Scientist: The target is a Streptococcus recombinase, or possibly one domain of it: MAKVDKEKQKETDAKAAVLQAELLKEDQALLDMEQQHKKDQTALDERINDLEERHFKLRTLYEEFGGLAYSPSYPDGEGVQEFRRLLEEYAGVTANEYLYQRQILGDEEVDLTDSYQKEHRKQEDKIESLYAQKIALYREEEEEN

The starting design is a 67-residue minibinder: SSEEIDKLIEELEELIEEMDPDSPEGIISQVMLEALKLFRDGPKASSEEWAELEKRSAKVAAKVKSR

Structure prediction before any mutation:
């Protein structure tokens, strides 16, 4: 009885040490996950900003040329009607392409956020479970004594 | 997709071949073509390439206004 009780206590202490080491490891993994998500979100934000900036420059050129093409002082009859049609096609096509590329980046952002939230919750649950196991382990030891 | 932009680029290239390259229409069409290509190329397009297009745009505007 006393021998078995001492070996049970050593086993409990060894299990508690393993759980504590796992808790430390999983806490660090949670921090690493949070840091990686910030990096991934920053990279995605940069891609979104690049797209917005390129689209703004494209729109600025369109508006400048539109102002010239529709000015009363602009020479008529040298293909200006064809140029006006082309300018309107340019505006439509570039707007549609912008919306398409923006949708892809928006979908990537949703996927990034959803995946992170699921993995973060899963990691939190794992840590919580390890704490519960440690508490239960010591509760069992207390009841024997 | 990029298919619409590629189609417009091809259409512009054909029209530009029929234009007077020194006309305001010709110069503006060429700047639009190059701007579409820079947009399609994405983040690889340099600020210097965009600045060159803006410079050519300003030259056309000044030329038209001086008439």
């Amino acid at each position: 009885m006393a021998k078995v009780d001492k070996e049970k206590q050593k086993e409990t202490d060894a299990k508690a040490a393993v759980l504590q080491a796992e808790l430390l490891k999983e806490d660090q993994a949670l921090l690493d996950m949070e840091q990686q998500h910030k990096k991934d979100q920053t990279a995605l934000d940069e891609r979104i900003n690049d797209l917005e900036e390129r689209h703004f420059k494209l729109r600025t050129l369109y508006e400048e040329f539109g102002g010239l093409a529709y000015s009363p002082s602009y020479p008529d009859g040298e293909g200006v009607q064809e140029f006006r049609r082309l300018l309107e096609e340019y505006a439509g096509v570039t707007a549609n392409e912008y919306l398409y590329q923006r949708q892809i980046l928006g979908d990537e952002e949703v996927d990034l956020t959803d995946s992170y939230q699921k993995e973060h919750r899963k990691q939190e649950d794992k840590i919580e479970s390890l704490y519960a196991q440690k508490i239960a382990l010591y509760r069992e030891e207390e009841e024997e004594n | 997709s990029s298919e619409e932009i590629d189609k417009l680029i091809e259409e512009l290239e054909e029209l530009i071949e029929e234009m007077d390259p020194d006309s305001p229409e010709g110069i503006i069409s060429q700047v639009m073509l190059e701007a579409l290509k820079l947009f399609r190329d994405g983040p690889k397009a340099s600020s210097e390439e965009w600045a060159e297009l803006e410079k050519r745009s300003a030259k056309v505007a000044a030329k038209v206004k001086s008439r």

What does the site look like?

Colleague: It is mostly helical. Nonpolar and aromatic target residues, including Leu58, Leu61, Phe65, Phe83, Leu86 and Tyr90, lie among charged ones such as Arg54, Lys57, Glu64 and Glu97. All the structures and binding effects we discuss are computed predictions, not measurements.

Scientist: The first mutant makes P24D and V31I in the binder's helix 2, and A45S in a loop. What do the old residues touch, and how does it fare?

Colleague: Their contacts are unknown, since the starting design cannot be placed reliably. The modelled interface improves greatly, and this becomes the current lead. Binder Ile31 rests against target Phe65, while binder Ser45 grazes target Arg54 and binder Asp24 has no lasting contact. The larger isoleucine may fit the aromatic ring better, but no single edit can take the credit.

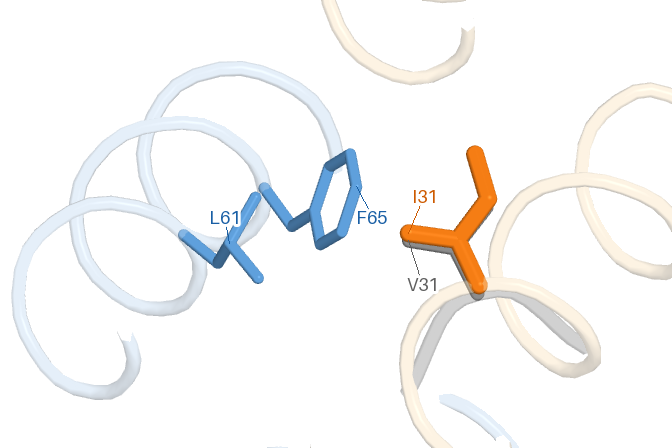
V31I beside target Leu61 and Phe65, with the old side chain gray, the new one orange and target residues blue. Dashes in these pictures mark polar contacts in a single prediction; the description keeps to bonds found in a majority of the models.

Scientist: Binder Glu11, in helix 1, touches target Leu86 and sits near the like charge of target Glu89. What does E11L do?

Colleague: It is predicted to be harmless but no help, so the current lead stays. Binder Leu11 keeps the contact with target Leu86 and binder Leu12 joins it, while binder Glu25 stops packing against target Tyr74. The gains and losses may cancel.

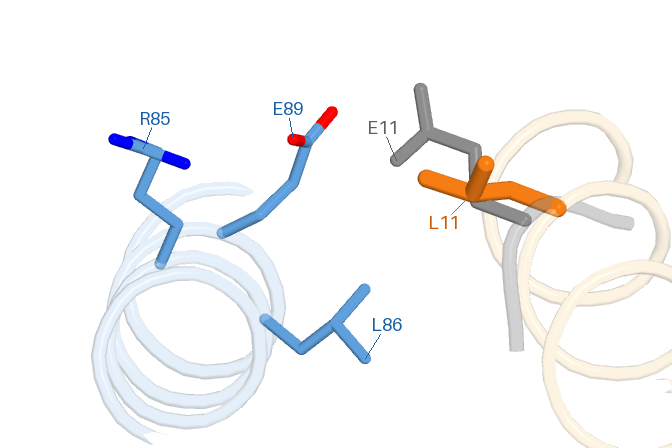
E11L with target Arg85, Leu86 and Glu89.

Scientist: In helix 3, binder Ser57 hydrogen-bonds to target Glu64. How about S57I?

Colleague: That mutant ranks far lower and has no reliable placement. Isoleucine's side chain cannot make the hydrogen bond, and its branched bulk probably crowds the spot.

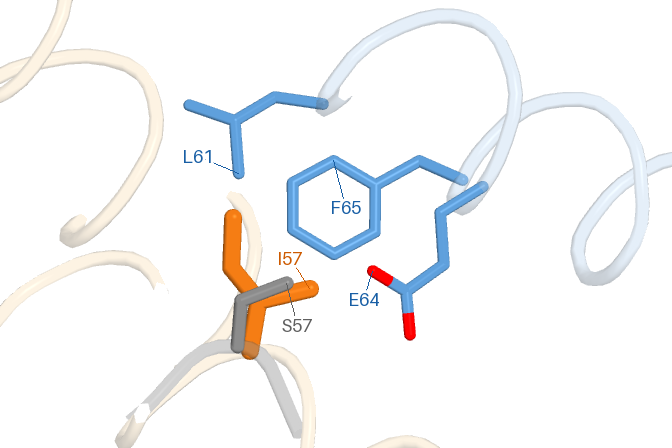
S57I laid onto the current lead's pose, with target Leu61, Glu64 and Phe65.

Scientist: Binder Ile28, in helix 2, lies against target Phe65 and Phe83. What happens with I28L?

Colleague: The modelled interface deteriorates sharply, leaving no dependable pose. Leucine has the same size but branches differently, which suggests that shape matters against these rings.

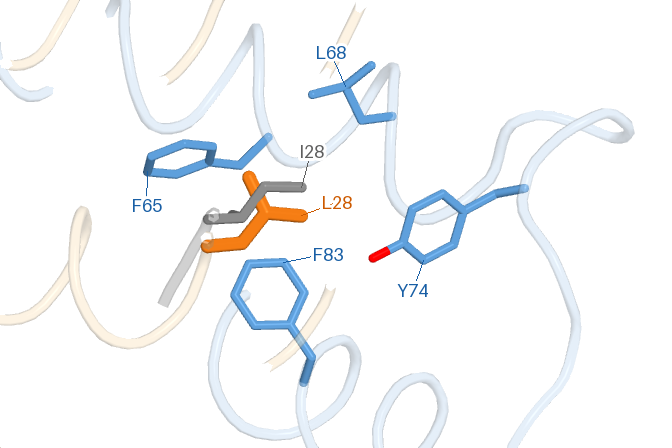
I28L with target Phe65, Leu68, Tyr74 and Phe83.

Scientist: In the binder's loop regions, Pro43 brushes target Asp50 and Arg54, and the terminal Arg67 rests on target Pro75. What about P43S with R67W?

Colleague: The pair is predicted to be very harmful. Binder Ser43 only grazes target Arg54, and the tryptophan finds no steady partner. The pose shifts, so binder Glu25 loses its packing against target Tyr74 and Phe83, and binder Lys65 leaves target Leu68. Losing proline's rigidity may contribute, though either edit could be responsible.

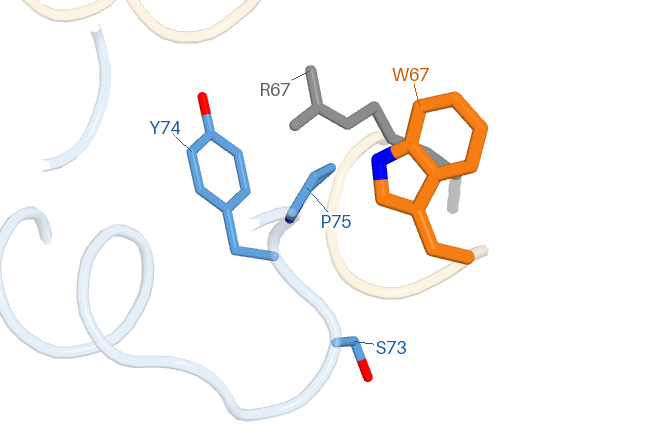
R67W with target Ser73, Tyr74 and Pro75.

Scientist: Take E25I with F39I, both in helix 2. Binder Glu25 hydrogen-bonds to target Tyr74 and lies against it and Phe83. Binder Phe39 nestles among target Leu51, Arg54, His55, Leu58, Glu97 and Gln101, with a backbone hydrogen bond to Arg54.

Colleague: This mutant is predicted to bind far worse, and its position is uncertain. It gives up a hydrogen-bonding group and a well-surrounded ring together, and either loss might explain that.

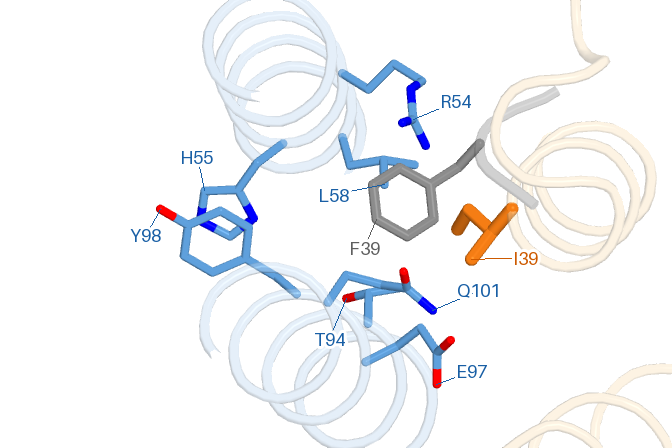
F39I with target residues including Arg54, His55, Leu58 and Gln101.

Scientist: And E25F alone, at that same contact with target Tyr74 and Phe83?

Colleague: It ranks far lower, with no trustworthy pose. Even beside aromatic neighbours, a ring apparently cannot replace glutamate, perhaps because the hydrogen bond to the tyrosine matters.

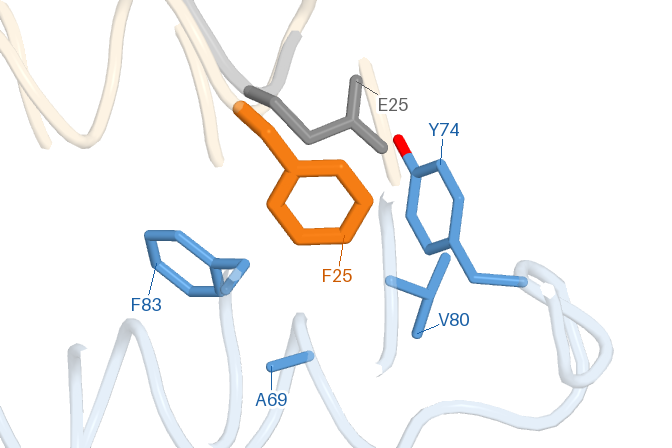
E25F with target Ala69, Tyr74, Val80 and Phe83.

Scientist: Binder Leu38 in helix 2 grazes target Arg54, and binder Gly42 in the following loop grazes target Asp50 and Arg54. How do L38V and G42W fare?

Colleague: The modelled interface deteriorates. The binder adopts another pose, with its Val38 making no steady contact and its Trp42 on target Tyr74, Pro75, Gly79 and Val80. The large ring may favor a different patch at the expense of the original fit.

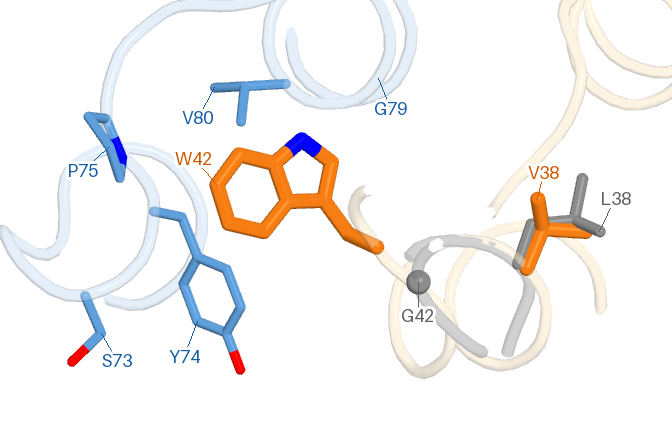
G42W and L38V, with the old binder laid onto the new pose, near target Tyr74, Pro75, Gly79 and Val80.

Scientist: What about I5Y, F39E and S45T? Binder Ile5, in helix 1, touches target Glu97, binder Phe39 fills its pocket around target Leu58, and binder Ser45 brushes target Arg54.

Colleague: Together they are predicted to be very harmful. Binder Tyr5 reaches target Val93 as well as Glu97, and binder Thr45 has no stable contact. Binder Glu39 forms a salt bridge with target Arg54 but keeps only Leu58 among the ring's other partners, and binder Ser2 loses a backbone hydrogen bond to target Glu97. The new charge pair probably cannot repay the lost packing.

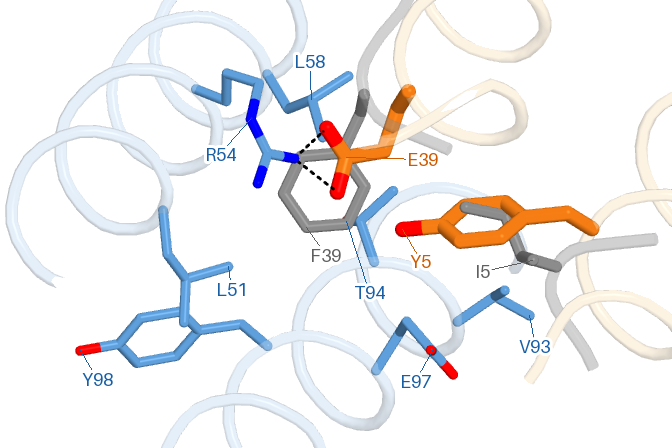
F39E and I5Y with target residues including Arg54, Leu58, Val93 and Glu97.

Scientist: Consider I28P, E54R and A61K. Binder Ile28 meets target Phe65 and Phe83. In helix 3, binder Glu54 forms a salt bridge with target Lys57, and binder Ala61 touches target Glu64.

Colleague: That mutant ranks far lower and finds no settled position. Proline may disrupt helix 2, and arginine would face a like charge, but the effects cannot be separated.

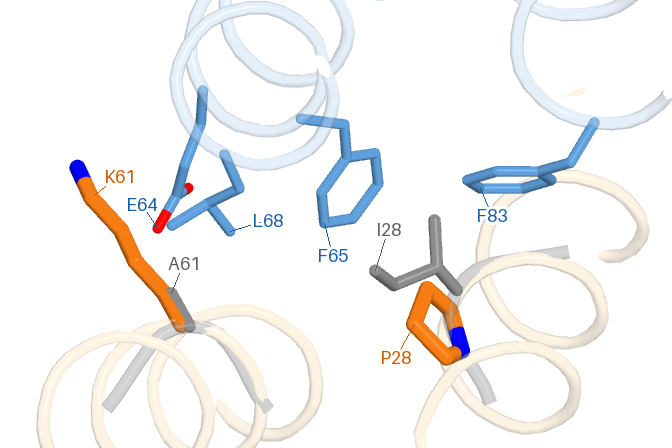
I28P and A61K laid onto the current lead's pose, with target Glu64, Phe65, Leu68 and Phe83.

Scientist: What does I28V alone do against those target phenylalanines?

Colleague: It is predicted to bind far worse. Valine still touches both rings, and binder Glu11 gains a salt bridge with target Arg85, while binder Lys65 leaves target Leu68. These contacts hardly explain so large a drop, though with I28L it points to a need for isoleucine's exact shape.

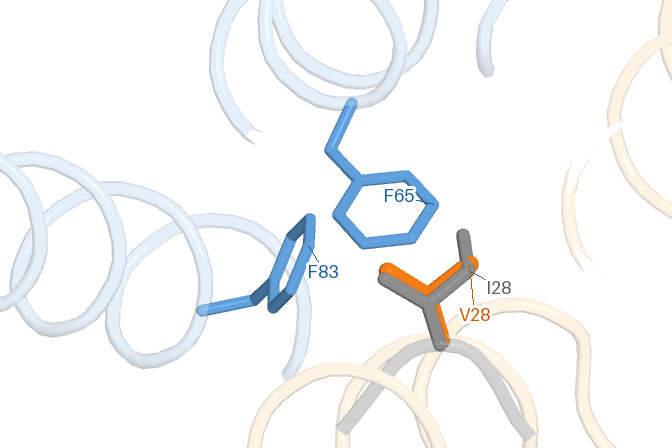
I28V with target Phe65 and Phe83.

Scientist: How about L8V, F39H and S57D? Binder Leu8, in helix 1, lies on target Glu89, Tyr90 and Val93, binder Phe39 occupies its pocket, and binder Ser57 bonds to target Glu64.

Colleague: The modelled interface deteriorates greatly, and no clear pose emerges. Valine has less reach, histidine is more polar, and aspartate could repel the target's glutamate. Any of these might be the cause.

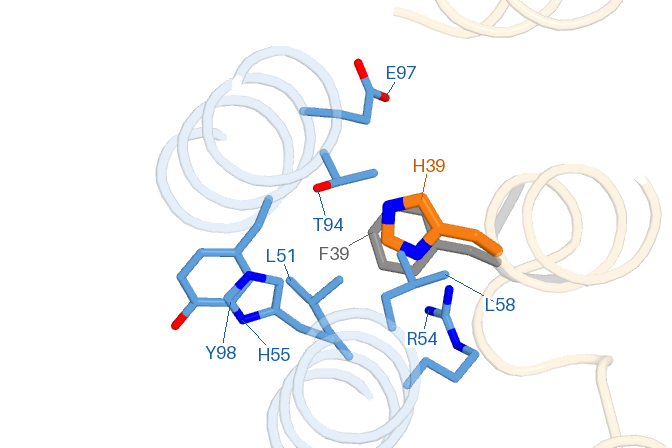
F39H laid onto the current lead's pose, with target residues including Leu51, Arg54, His55 and Leu58.

Scientist: Binder Ile5 touches target Glu97, and binder Ala61 touches target Glu64. What happens with I5F and A61V?

Colleague: The mutant ranks higher and becomes the current lead. Both old contacts persist, with binder Phe5 adding target Val93 and binder Val61 adding target Leu68. Binder Ser2 gains a hydrogen bond to target Glu97, and binder Leu12 meets target Leu86, although binder Glu25 and Phe39 stop packing against target Tyr74 and Glu97, respectively. Covering more nonpolar surface probably helps, but neither edit is isolated.

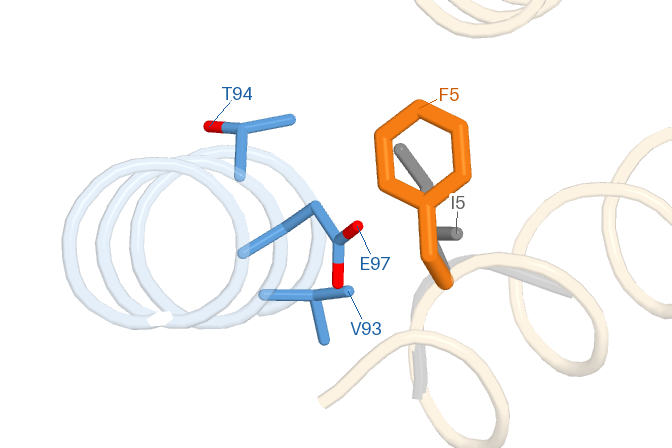
I5F with target Val93, Thr94 and Glu97.

Scientist: What about E54H, where the binder's glutamate pairs with target Lys57?

Colleague: It is predicted to be harmful. The histidine hydrogen-bonds to the backbone of target Lys57 and leans on that residue and Leu61, while binder Trp50 gains target Leu58. These contacts seem to be worth less than the salt bridge.

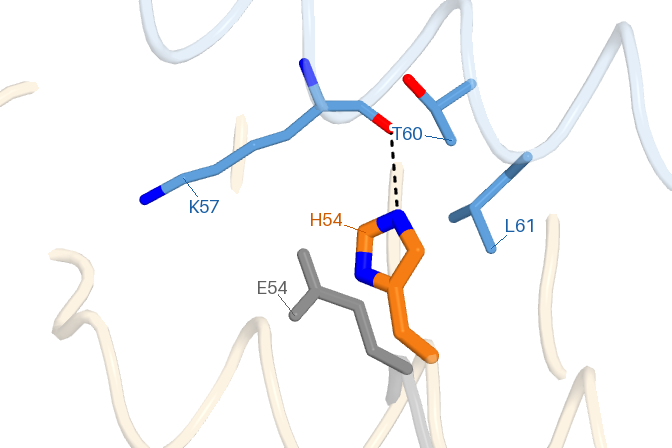
E54H with target Lys57, Thr60 and Leu61.

Scientist: Binder Glu4, in helix 1, just reaches target Val93 and Asn96. How does E4L fare?

Colleague: It ranks about the same and is not carried forward. Leucine only skims target Val93, so this position is probably too peripheral to matter much.

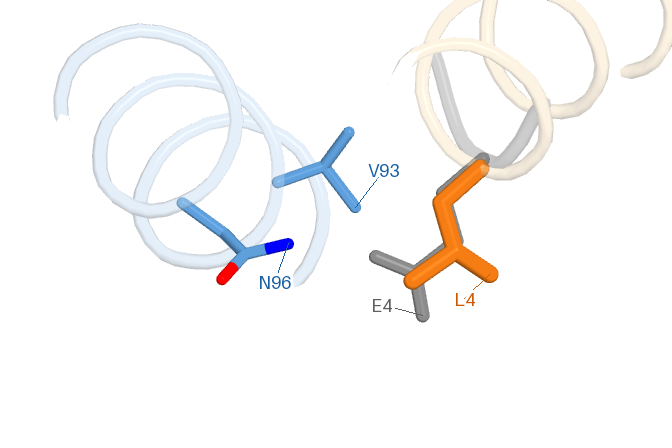
E4L with target Val93 and Asn96.

Scientist: Take E11Q, F39R and V64W. Binder Glu11 now has a salt bridge with target Arg85, binder Phe39 sits in its pocket, and binder Val64, in helix 3, touches target Leu68 and Tyr74.

Colleague: This mutant is predicted to bind worse. The pose changes, putting the glutamine on target Leu61, the arginine on target Val80 and Phe83, and the tryptophan on target Val93, Asn96, Glu97 and Tyr100. Entirely new partners suggest that the old arrangement cannot accommodate this combination.

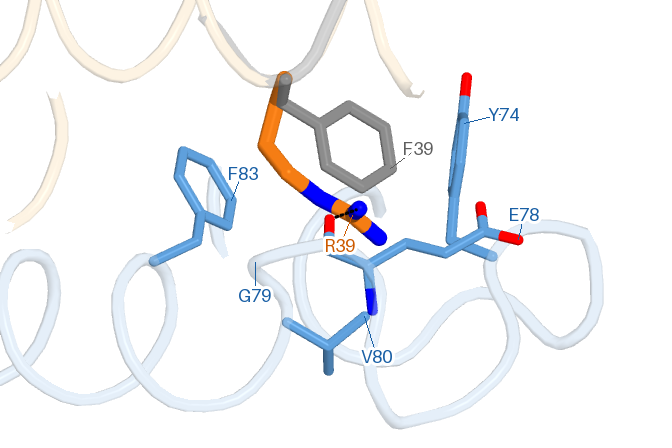
F39R, with the old binder laid onto the new pose, near target Tyr74, Val80 and Phe83.

Scientist: And L15I, M32K and F39R? Besides that pocket residue, these replace binder Leu15 in helix 1, on target Leu86, and binder Met32 in helix 2, on target Phe65, Leu87 and Tyr90.

Colleague: The mutant ranks far lower. In its altered pose, binder Ile15 has no lasting contact, binder Lys32 scarcely reaches target Tyr90, and binder Arg39 forms a salt bridge with target Glu97. Burying charge is costly, which may drive the rearrangement.

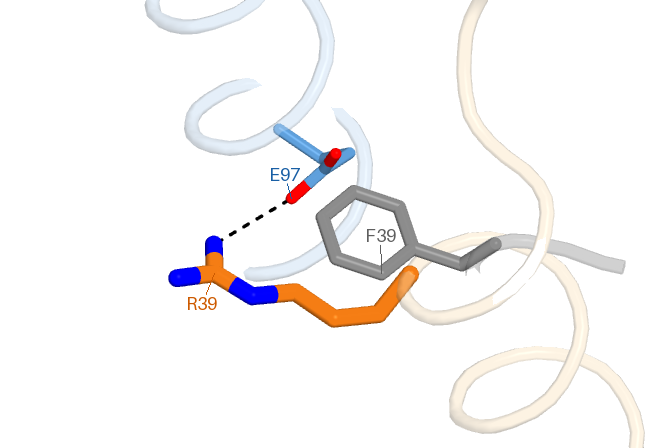
F39R, with the old binder laid onto the new pose, near target Glu97.

Scientist: Binder Ile31 lies on target Leu61 and Phe65, while binder Ser57 bonds to target Glu64 and touches Phe65. What do I31M and S57L do?

Colleague: They are predicted to be very harmful, leaving the binder without a reliable position. Crowding at binder position 57 would agree with S57I, though the methionine may contribute.

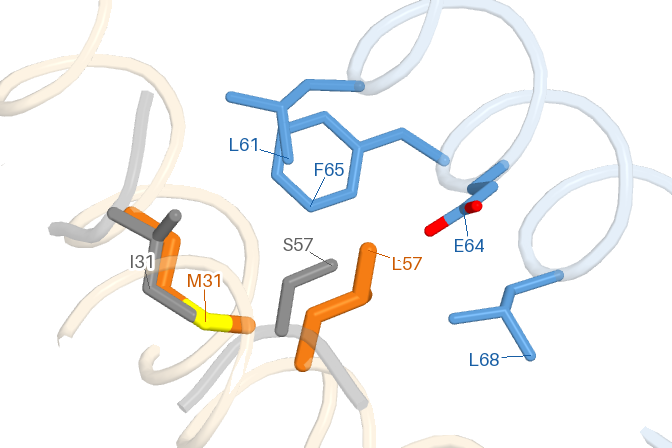
S57L and I31M with target Leu61, Glu64, Phe65 and Leu68.

Scientist: What about L15F, where the binder's leucine rests on target Leu86?

Colleague: The modelled interface improves, making this the current lead. The ring keeps target Leu86 and extends to Gly79, Glu82 and Phe83. Binder Glu4 settles against target Val93, and binder Glu25 regains its packing against target Tyr74. Phenylalanine probably fills space that leucine leaves open.

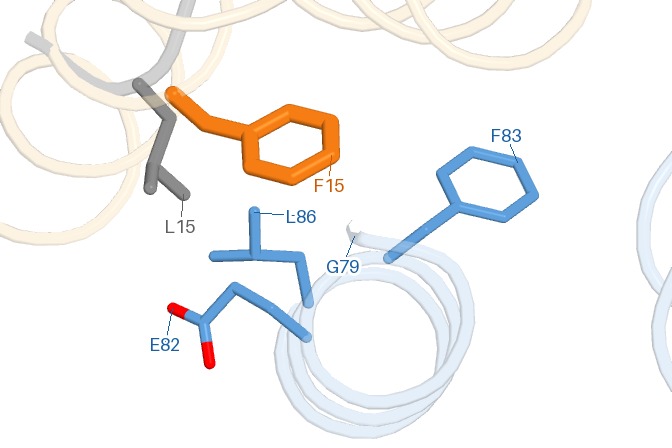
L15F with target Gly79, Glu82, Phe83 and Leu86.

Scientist: Which design ranks highest overall?

Colleague: That one, carrying I5F, L15F, P24D, V31I, A45S and A61V. It ranks far higher than the start and has a confidently predicted interface: SSEEFDKLIEELEEFIEEMDPDSDEGIISQIMLEALKLFRDGPKSSSEEWAELEKRSAKVVAKVKSR

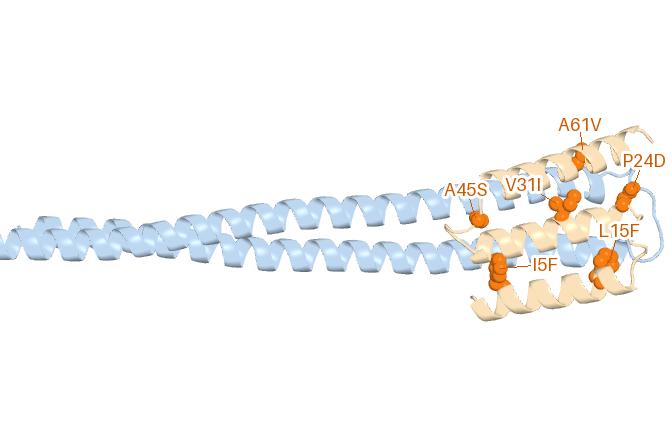
The final complex, with the target pale blue, the binder pale orange and side chains that differ from the start as orange spheres.

Scientist: So what does this target want from a binder?

Colleague: The predictions favor a closely fitted nonpolar centre on helix 2, with binder Ile28, Ile31 and Met32 around target Phe65, and binder Phe39 in the pocket by target Leu58. The evidence is most direct for isoleucine at 28, since the others change only alongside further edits.

On the flanking helices, they favor an aromatic ring at binder position 15 and, as a pair, phenylalanine at 5 and valine at 61. They also favor keeping binder Glu25 against target Tyr74, binder Glu54 opposite target Lys57, and the small binder Ser57 beside target Phe65.

They argue against reshaping binder position 28, adding bulk at 57, putting charge at 32 or 39, or trading the glutamates at 25 and 54 for rings.